Designing a minibinder against a DsrE/DsrF-like protein

The target is a DsrE/DsrF-like family protein from Flavobacteriaceae.

Target sequence: MKKIVLAFALVLSANAVTYAAPMTTNNSESVLFQETKGEKFAILVQSIKNLRASIMTASEMKQANPKVDFEIVIMGQMVQELHNKEFRAEFDAANKAGIKLVVCEFALKVYGVDMKDLPSYFIGTPNAHKYMFQLNEKNYNTLSI

Starting binder sequence: DDEEERLRELAQELAEMMQEAIEEARGDPDAARRFQQLRQAFIQAMQDARNAAERRRRLIRYFDEYFQLMDEWFRRQ

Predicted complex (target, then binder):
Amino acid sequence: MKKIVLAFALVLSANAVTYAAPMTTNNSESVLFQETKGEKFAILVQSIKNLRASIMTASEMKQANPKVDFEIVIMGQMVQELHNKEFRAEFDAANKAGIKLVVCEFALKVYGVDMKDLPSYFIGTPNAHKYMFQLNEKNYNTLSI
Amino acid sequence: DDEEERLRELAQELAEMMQEAIEEARGDPDAARRFQQLRQAFIQAMQDARNAAERRRRLIRYFDEYFQLMDEWFRRQ
């Protein structure tokens, strides 16, 4: 099983390196799979600072390539900050850009945050890390910060 | 009261999450051992808590420790 750090580094190199440079490949499906692998990303965040940084990164990547599928998975005590109006415009813009915002429901319960008090586009998952492992199984390039 | 019942339900959920982690980590004996030790300590800590405020503090602490351990394990995968 490939380590997450190594896979993430390979994806970044693949985005800049011409996997399609040898145009002699006999299998166009192989080329398509490489492009698909380079287009799916997920970041797990535990602070509002890292959430904001991840939104910025995801927005830049989607602007450069609209096919990018980017998920940001949110957990920890910082879930108490998600209703704060200070960040609302950034969250709205991320949602409008097609960035998927996923929040750990167990963290919401522990810290006493009602899901209905968050913007409606936040998607709940019972367990943030379990969700991240499931994304790995779906060939997402994953990182935790 | 209602707060005590809520804390007991959350504690049961966290213990179940730790048990699932033990099972998922069975191919990684060191990680499985750490989750097992964490779960045993958590159950003991919740049994030792004398009131709702103490129970809440311990629940949050062990939830943070569970997160840290899961995150360490996730980063190695």

Nothing here rests on measurement, as structures and binding outcomes alike are predicted.

We begin with the binder mutations R6->K and F74->V. R6, in helix 1, hydrogen bonds to the backbone of target K109, while F74, in helix 3, lies against target H129, M132, F133, T142 and S144. This variant is predicted to bind far less strongly than the start, which remains the running best. Its position on the target is too uncertain to assign contacts. Valine may be too small to replace the ring, but the two mutations cannot be judged separately.

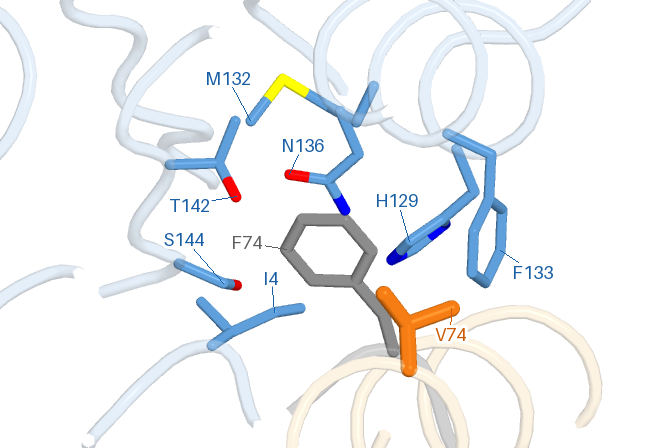
F74->V, with the variant laid onto the earlier pose, near target H129, M132 and F133 (old side chain gray, new one orange, target residues blue). Each close-up shows one of several predicted models, with close polar atoms joined by dashes; the description keeps to bonds found in a majority of the models.

Next come L14->M and R75->H. Binder L14 touches target F106, and R75 rests against target S144 and hydrogen bonds to its backbone. With this pair, predicted binding comes out much weaker than for the running best. M14 still meets F106 and binder L59 gains target V110, but H75 only grazes S144. Histidine is plausibly too short to make arginine's hydrogen bond.

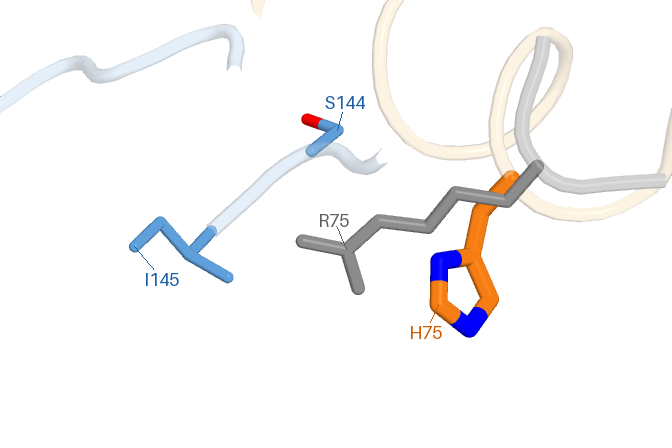
R75->H beside target S144 and I145.

F63->L and F67->L replace two rings on helix 3. F63 touches target F106, A107, V110 and Y111, and F67 touches target M75 and G76. The modelled association seems to deteriorate sharply. The leucines give up A107 and G76, and target Y111 loses both its contact with binder I60 and its hydrogen bond to binder D64. Losing hold of Y111 may matter more than losing the rings themselves.

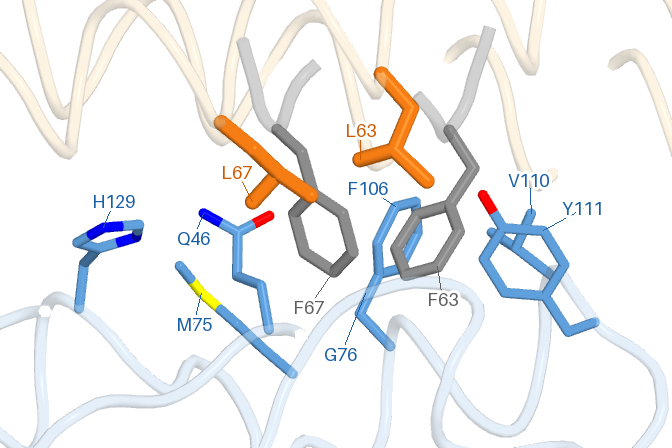
F63->L and F67->L among target M75, G76, F106, V110 and Y111.

Now F63->V alters the same contact with target F106, A107, V110 and Y111, and W73->F changes a ring lying against target F133. This variant is predicted to be tighter than the running best, and both mutations are carried forward. V63 keeps F106 and V110, and F73 keeps F133. Binder E24 now reaches F133 and binder F67 reaches F106, although L10 leaves target K109 and I60 leaves Y111. The smaller side chains may let the helices settle differently while sparing the D64 hydrogen bond.

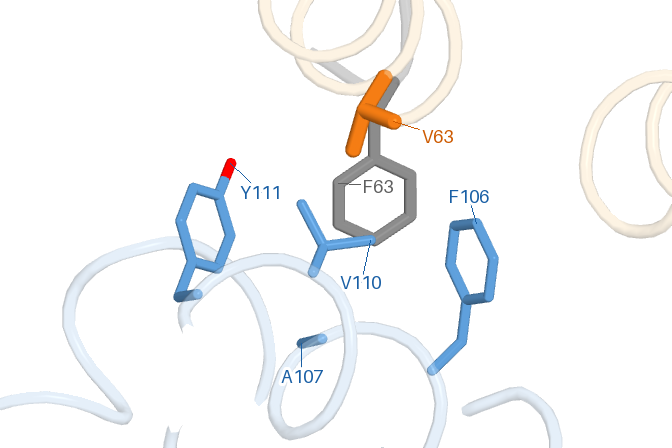
F63->V facing target F106, A107, V110 and Y111.

Consider Y66->M with F74->M. Y66 hydrogen bonds to target N127, and F74 sits against target H129, M132, F133 and S144. The predicted outcome, compared with the running best, is a large loss. M66 makes no lasting contact and M74 misses S144. Binder R6 also loses its bond to target K109, and Q77 leaves F133. A flexible methionine may fill the site at 74 less well than a flat ring, though either mutation could contribute.

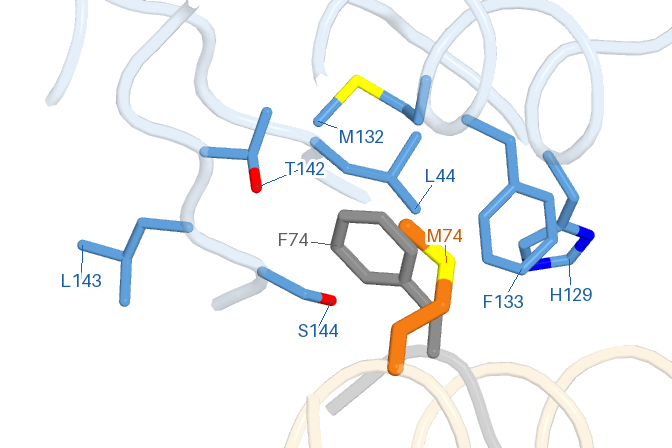
F74->M near target H129, M132, F133 and S144.

The next variant carries E13->Q and Y66->I. E13 touches target F106 and forms a salt bridge with target K109, while Y66 bonds to target N127. The variant is expected to bind far less strongly. Neutral Q13 keeps F106 but cannot form the bridge, and I66 falls out of contact. Binder R6, F67 and Q77 also lose interactions, while L10 gains K109 and E20 bonds to N127. The missing charge pair is a likely part of the cost.

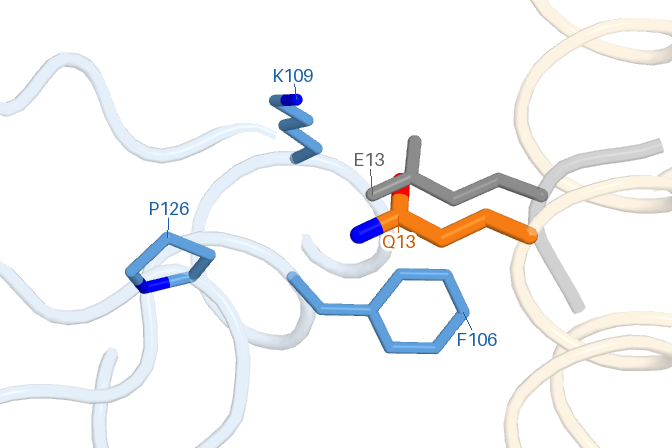
E13->Q beside target F106, K109 and P126.

V63->F restores the original ring where valine touches target F106 and V110, and F73->I replaces the ring against target F133. Computed binding comes out weaker than for the running best. F63 recovers target A107 and Y111, but I73 has no stable partner, binder E24 leaves F133 and binder F67 leaves F106. This suggests that a ring at 73 is worth more than extra bulk at 63.

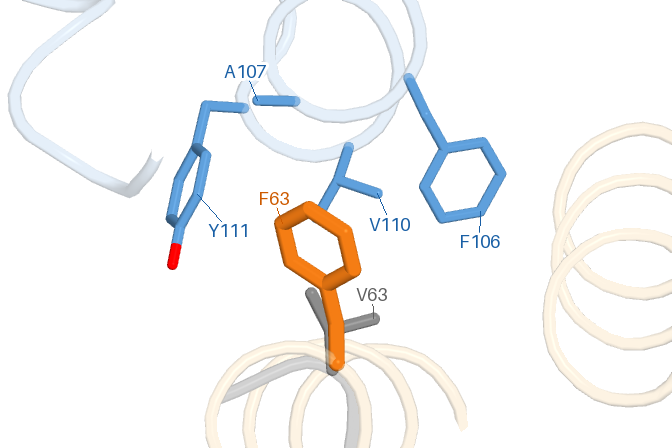
V63->F facing target F106, A107, V110 and Y111.

Take E24->R with F67->N. E24, in helix 1, touches target F133, and F67 covers target M75, G76, F106 and A107. The predicted association seems to improve, and this variant becomes the running best. R24 stays against F133, N67 retains only M75, and binder L10 gains target F106 and K109. Binder Y66 loses its bond to target N127, so that bond appears dispensable. The contacts do not readily explain the gain or show which mutation supplies it.

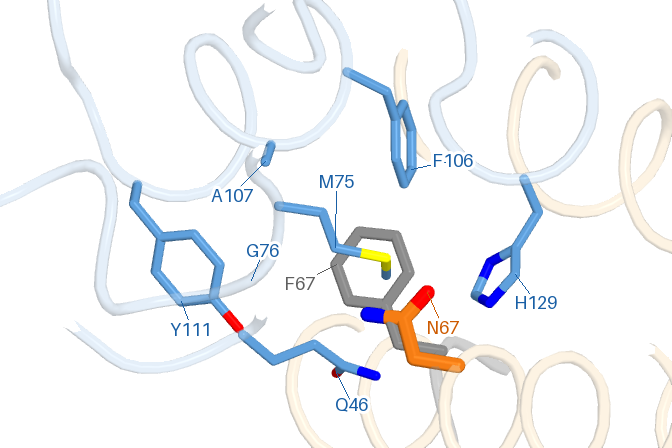
F67->N near target M75, G76, F106 and A107.

M70->V and R75->Q both fall in helix 3. M70 spans target H129 and F133, and R75 bonds to the backbone of target S144. This variant is predicted to be much looser than the running best. V70 reaches only H129, and Q75 touches S144 without the hydrogen bond. Binder F74 adds target T142, while Q77 leaves F133. Both replacements may lack reach, as histidine seems to at 75.

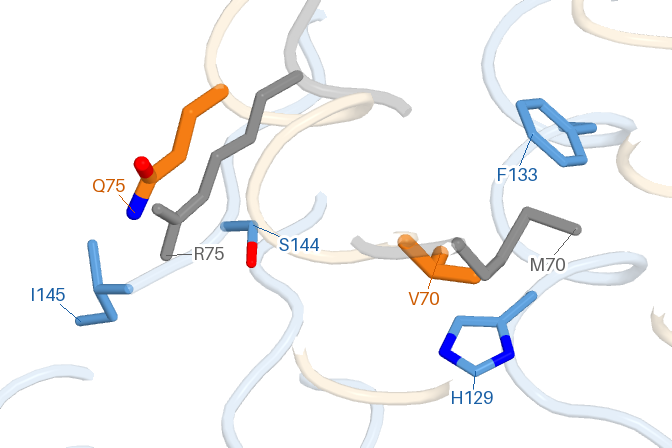
M70->V and R75->Q with target H129, F133 and S144.

A21->M enlarges a helix 1 residue with no regular target contact, and D64->E lengthens the acid that hydrogen bonds to target Y111. Against the running best, the predicted outcome is a loss. M21 reaches target F133 as binder Q77 leaves it, and D71 gains a bond to target Q46, but E64 only brushes Y111. The charge is unchanged, so the extra methylene probably misplaces the carboxylate.

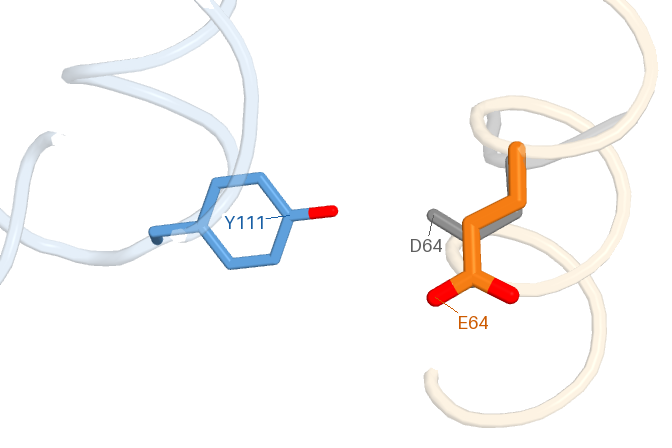
D64->E beside target Y111.

Now M70->V is paired with F74->M. Both original residues touch target H129 and F133, and F74 also meets target M132 and S144. The variant is predicted to bind far less strongly. V70 keeps only H129, and M74 only M132 and F133. Binder R75 loses its bond to S144, and Q77 leaves F133. Shrinking these neighbouring side chains seems to loosen the end of helix 3.

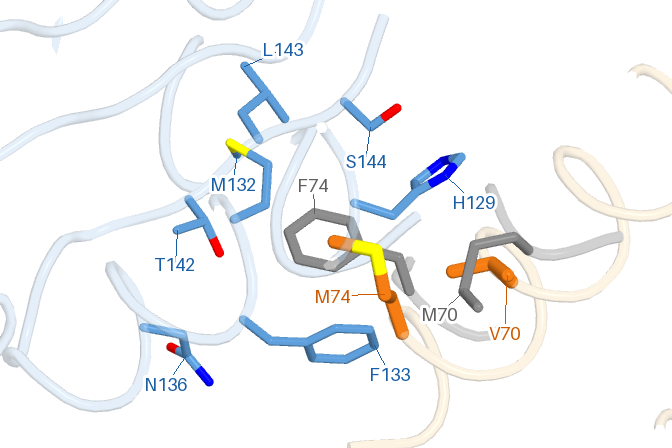
F74->M and M70->V against target H129, M132, F133 and S144.

M70->F and F74->S move the ring one helical turn, within the same patch around target H129 and F133. Predicted binding comes out much weaker than for the running best. F70 preserves methionine's contacts, but S74 holds none. Binder D71 trades its bonds to target H129 and S144 for one to Q46, and R75 loses its backbone bond. A ring at 70 apparently cannot stand in for one at 74.

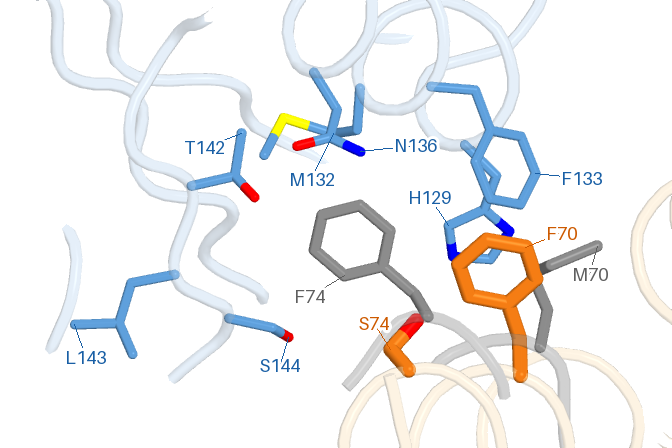
F74->S and M70->F against target H129, M132, F133 and S144.

Next are L10->M and D71->Q. L10 touches target F106, K109 and V110, and D71 hydrogen bonds to target H129 and S144. The modelled association seems to deteriorate. M10 loses F106, Q71 bonds to target Q46 and S144 but not H129, and binder R6 lets go of K109. The short aspartate may suit the histidine better, though the changes in helix 1 could matter as much.

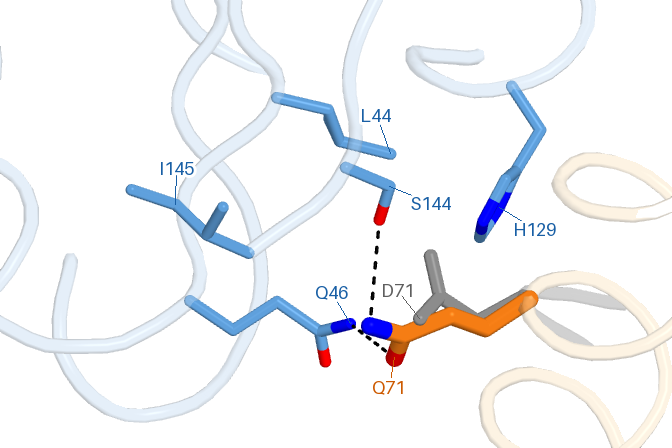
D71->Q among target Q46, H129 and S144.

Q36->R changes a helix 2 residue with no steady partner, and Y66->F removes the hydroxyl from a residue that now only skims target N127. Predicted binding is about indistinguishable from the running best, which is kept. Neither new residue engages the target, although binder F74 adds target T142. Both positions seem peripheral in this design.

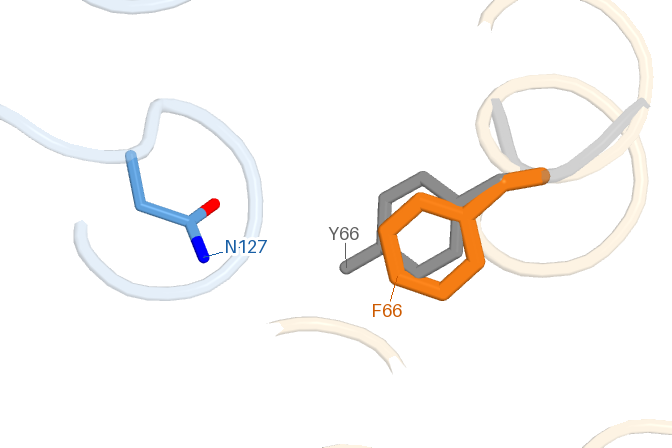
Y66->F near target N127.

M70->W and F74->Y enlarge the residues that share target H129 and F133, with F74 also touching target M132 and S144. The computed outcome relative to the running best is a loss. W70 adds target L44 and M132, and binder M17 and Y66 gain contacts. Y74 keeps F133 and hydrogen bonds to target T142, but leaves H129, M132 and S144. Binder D71 loses H129, and Q77 loses F133. The added bulk may displace interactions more useful than those it creates.

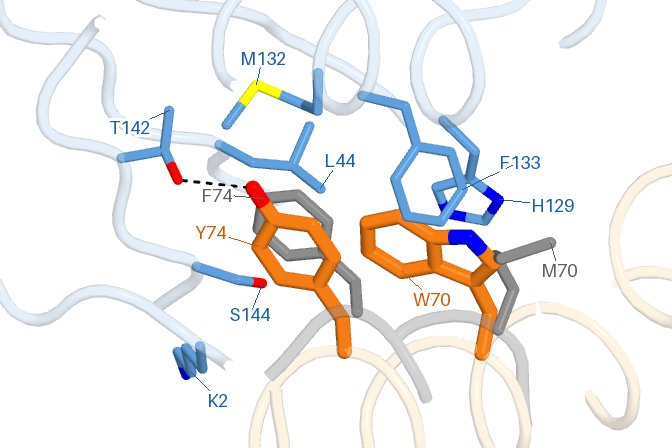
F74->Y and M70->W among target L44, H129, M132, F133 and T142.

R24->Y and Q77->R change two residues touching target F133, one in helix 1 and one at the binder's tail. This variant is predicted to bind less strongly. Y24 keeps F133 and adds target K130, and binder Y66 regains its bond to target N127. However, R77 makes no lasting contact and binder D71 loses its bond to target H129, which may outweigh those additions.

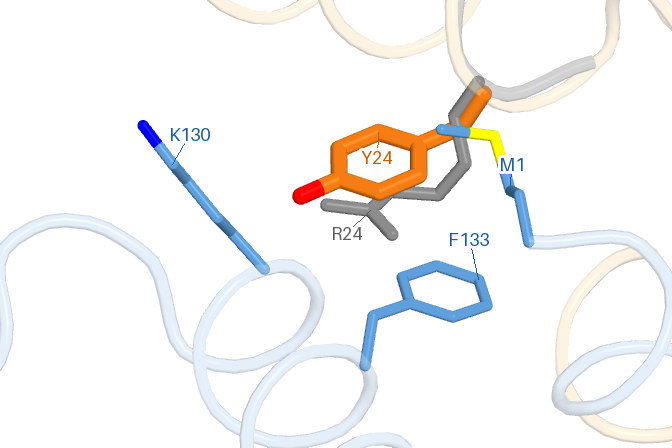
R24->Y near target K130 and F133, with the old binder laid onto the new pose.

The best design overall carries E24->R, F63->V, F67->N and W73->F. It is predicted to bind far better than the start, with a confidently modelled interface.

Final binder sequence: DDEEERLRELAQELAEMMQEAIERARGDPDAARRFQQLRQAFIQAMQDARNAAERRRRLIRYVDEYNQLMDEFFRRQ

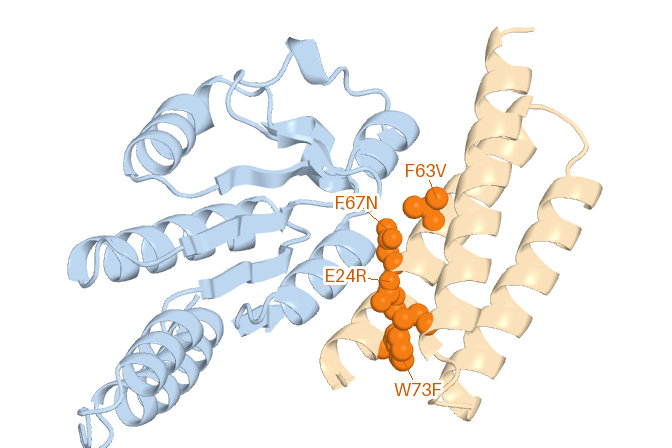
The final complex, with the target pale blue, the binder pale orange and side chains that differ from the start as orange spheres.

The predictions favor a binder that covers two largely hydrophobic patches. Around target H129, M132 and F133, they favor phenylalanine at binder position 74, methionine at 70 and phenylalanine at 73, with R24 and Q77 alongside. Around target F106 and V110, they favor nonpolar L10, L14 and M17 and a compact valine at 63. Nearby, asparagine suffices at 67 against target M75.

They also favor polar side chains of matching length and charge: binder E13 and R6 for target K109, D64 for target Y111, D71 for target H129 and S144, and R75 for the S144 backbone. Because mutations come in pairs, each preference is an inference. On that evidence, avoid replacing F74, shortening 70 or 75, lengthening either aspartate, neutralizing E13, or adding bulk at the expense of these hydrogen bonds.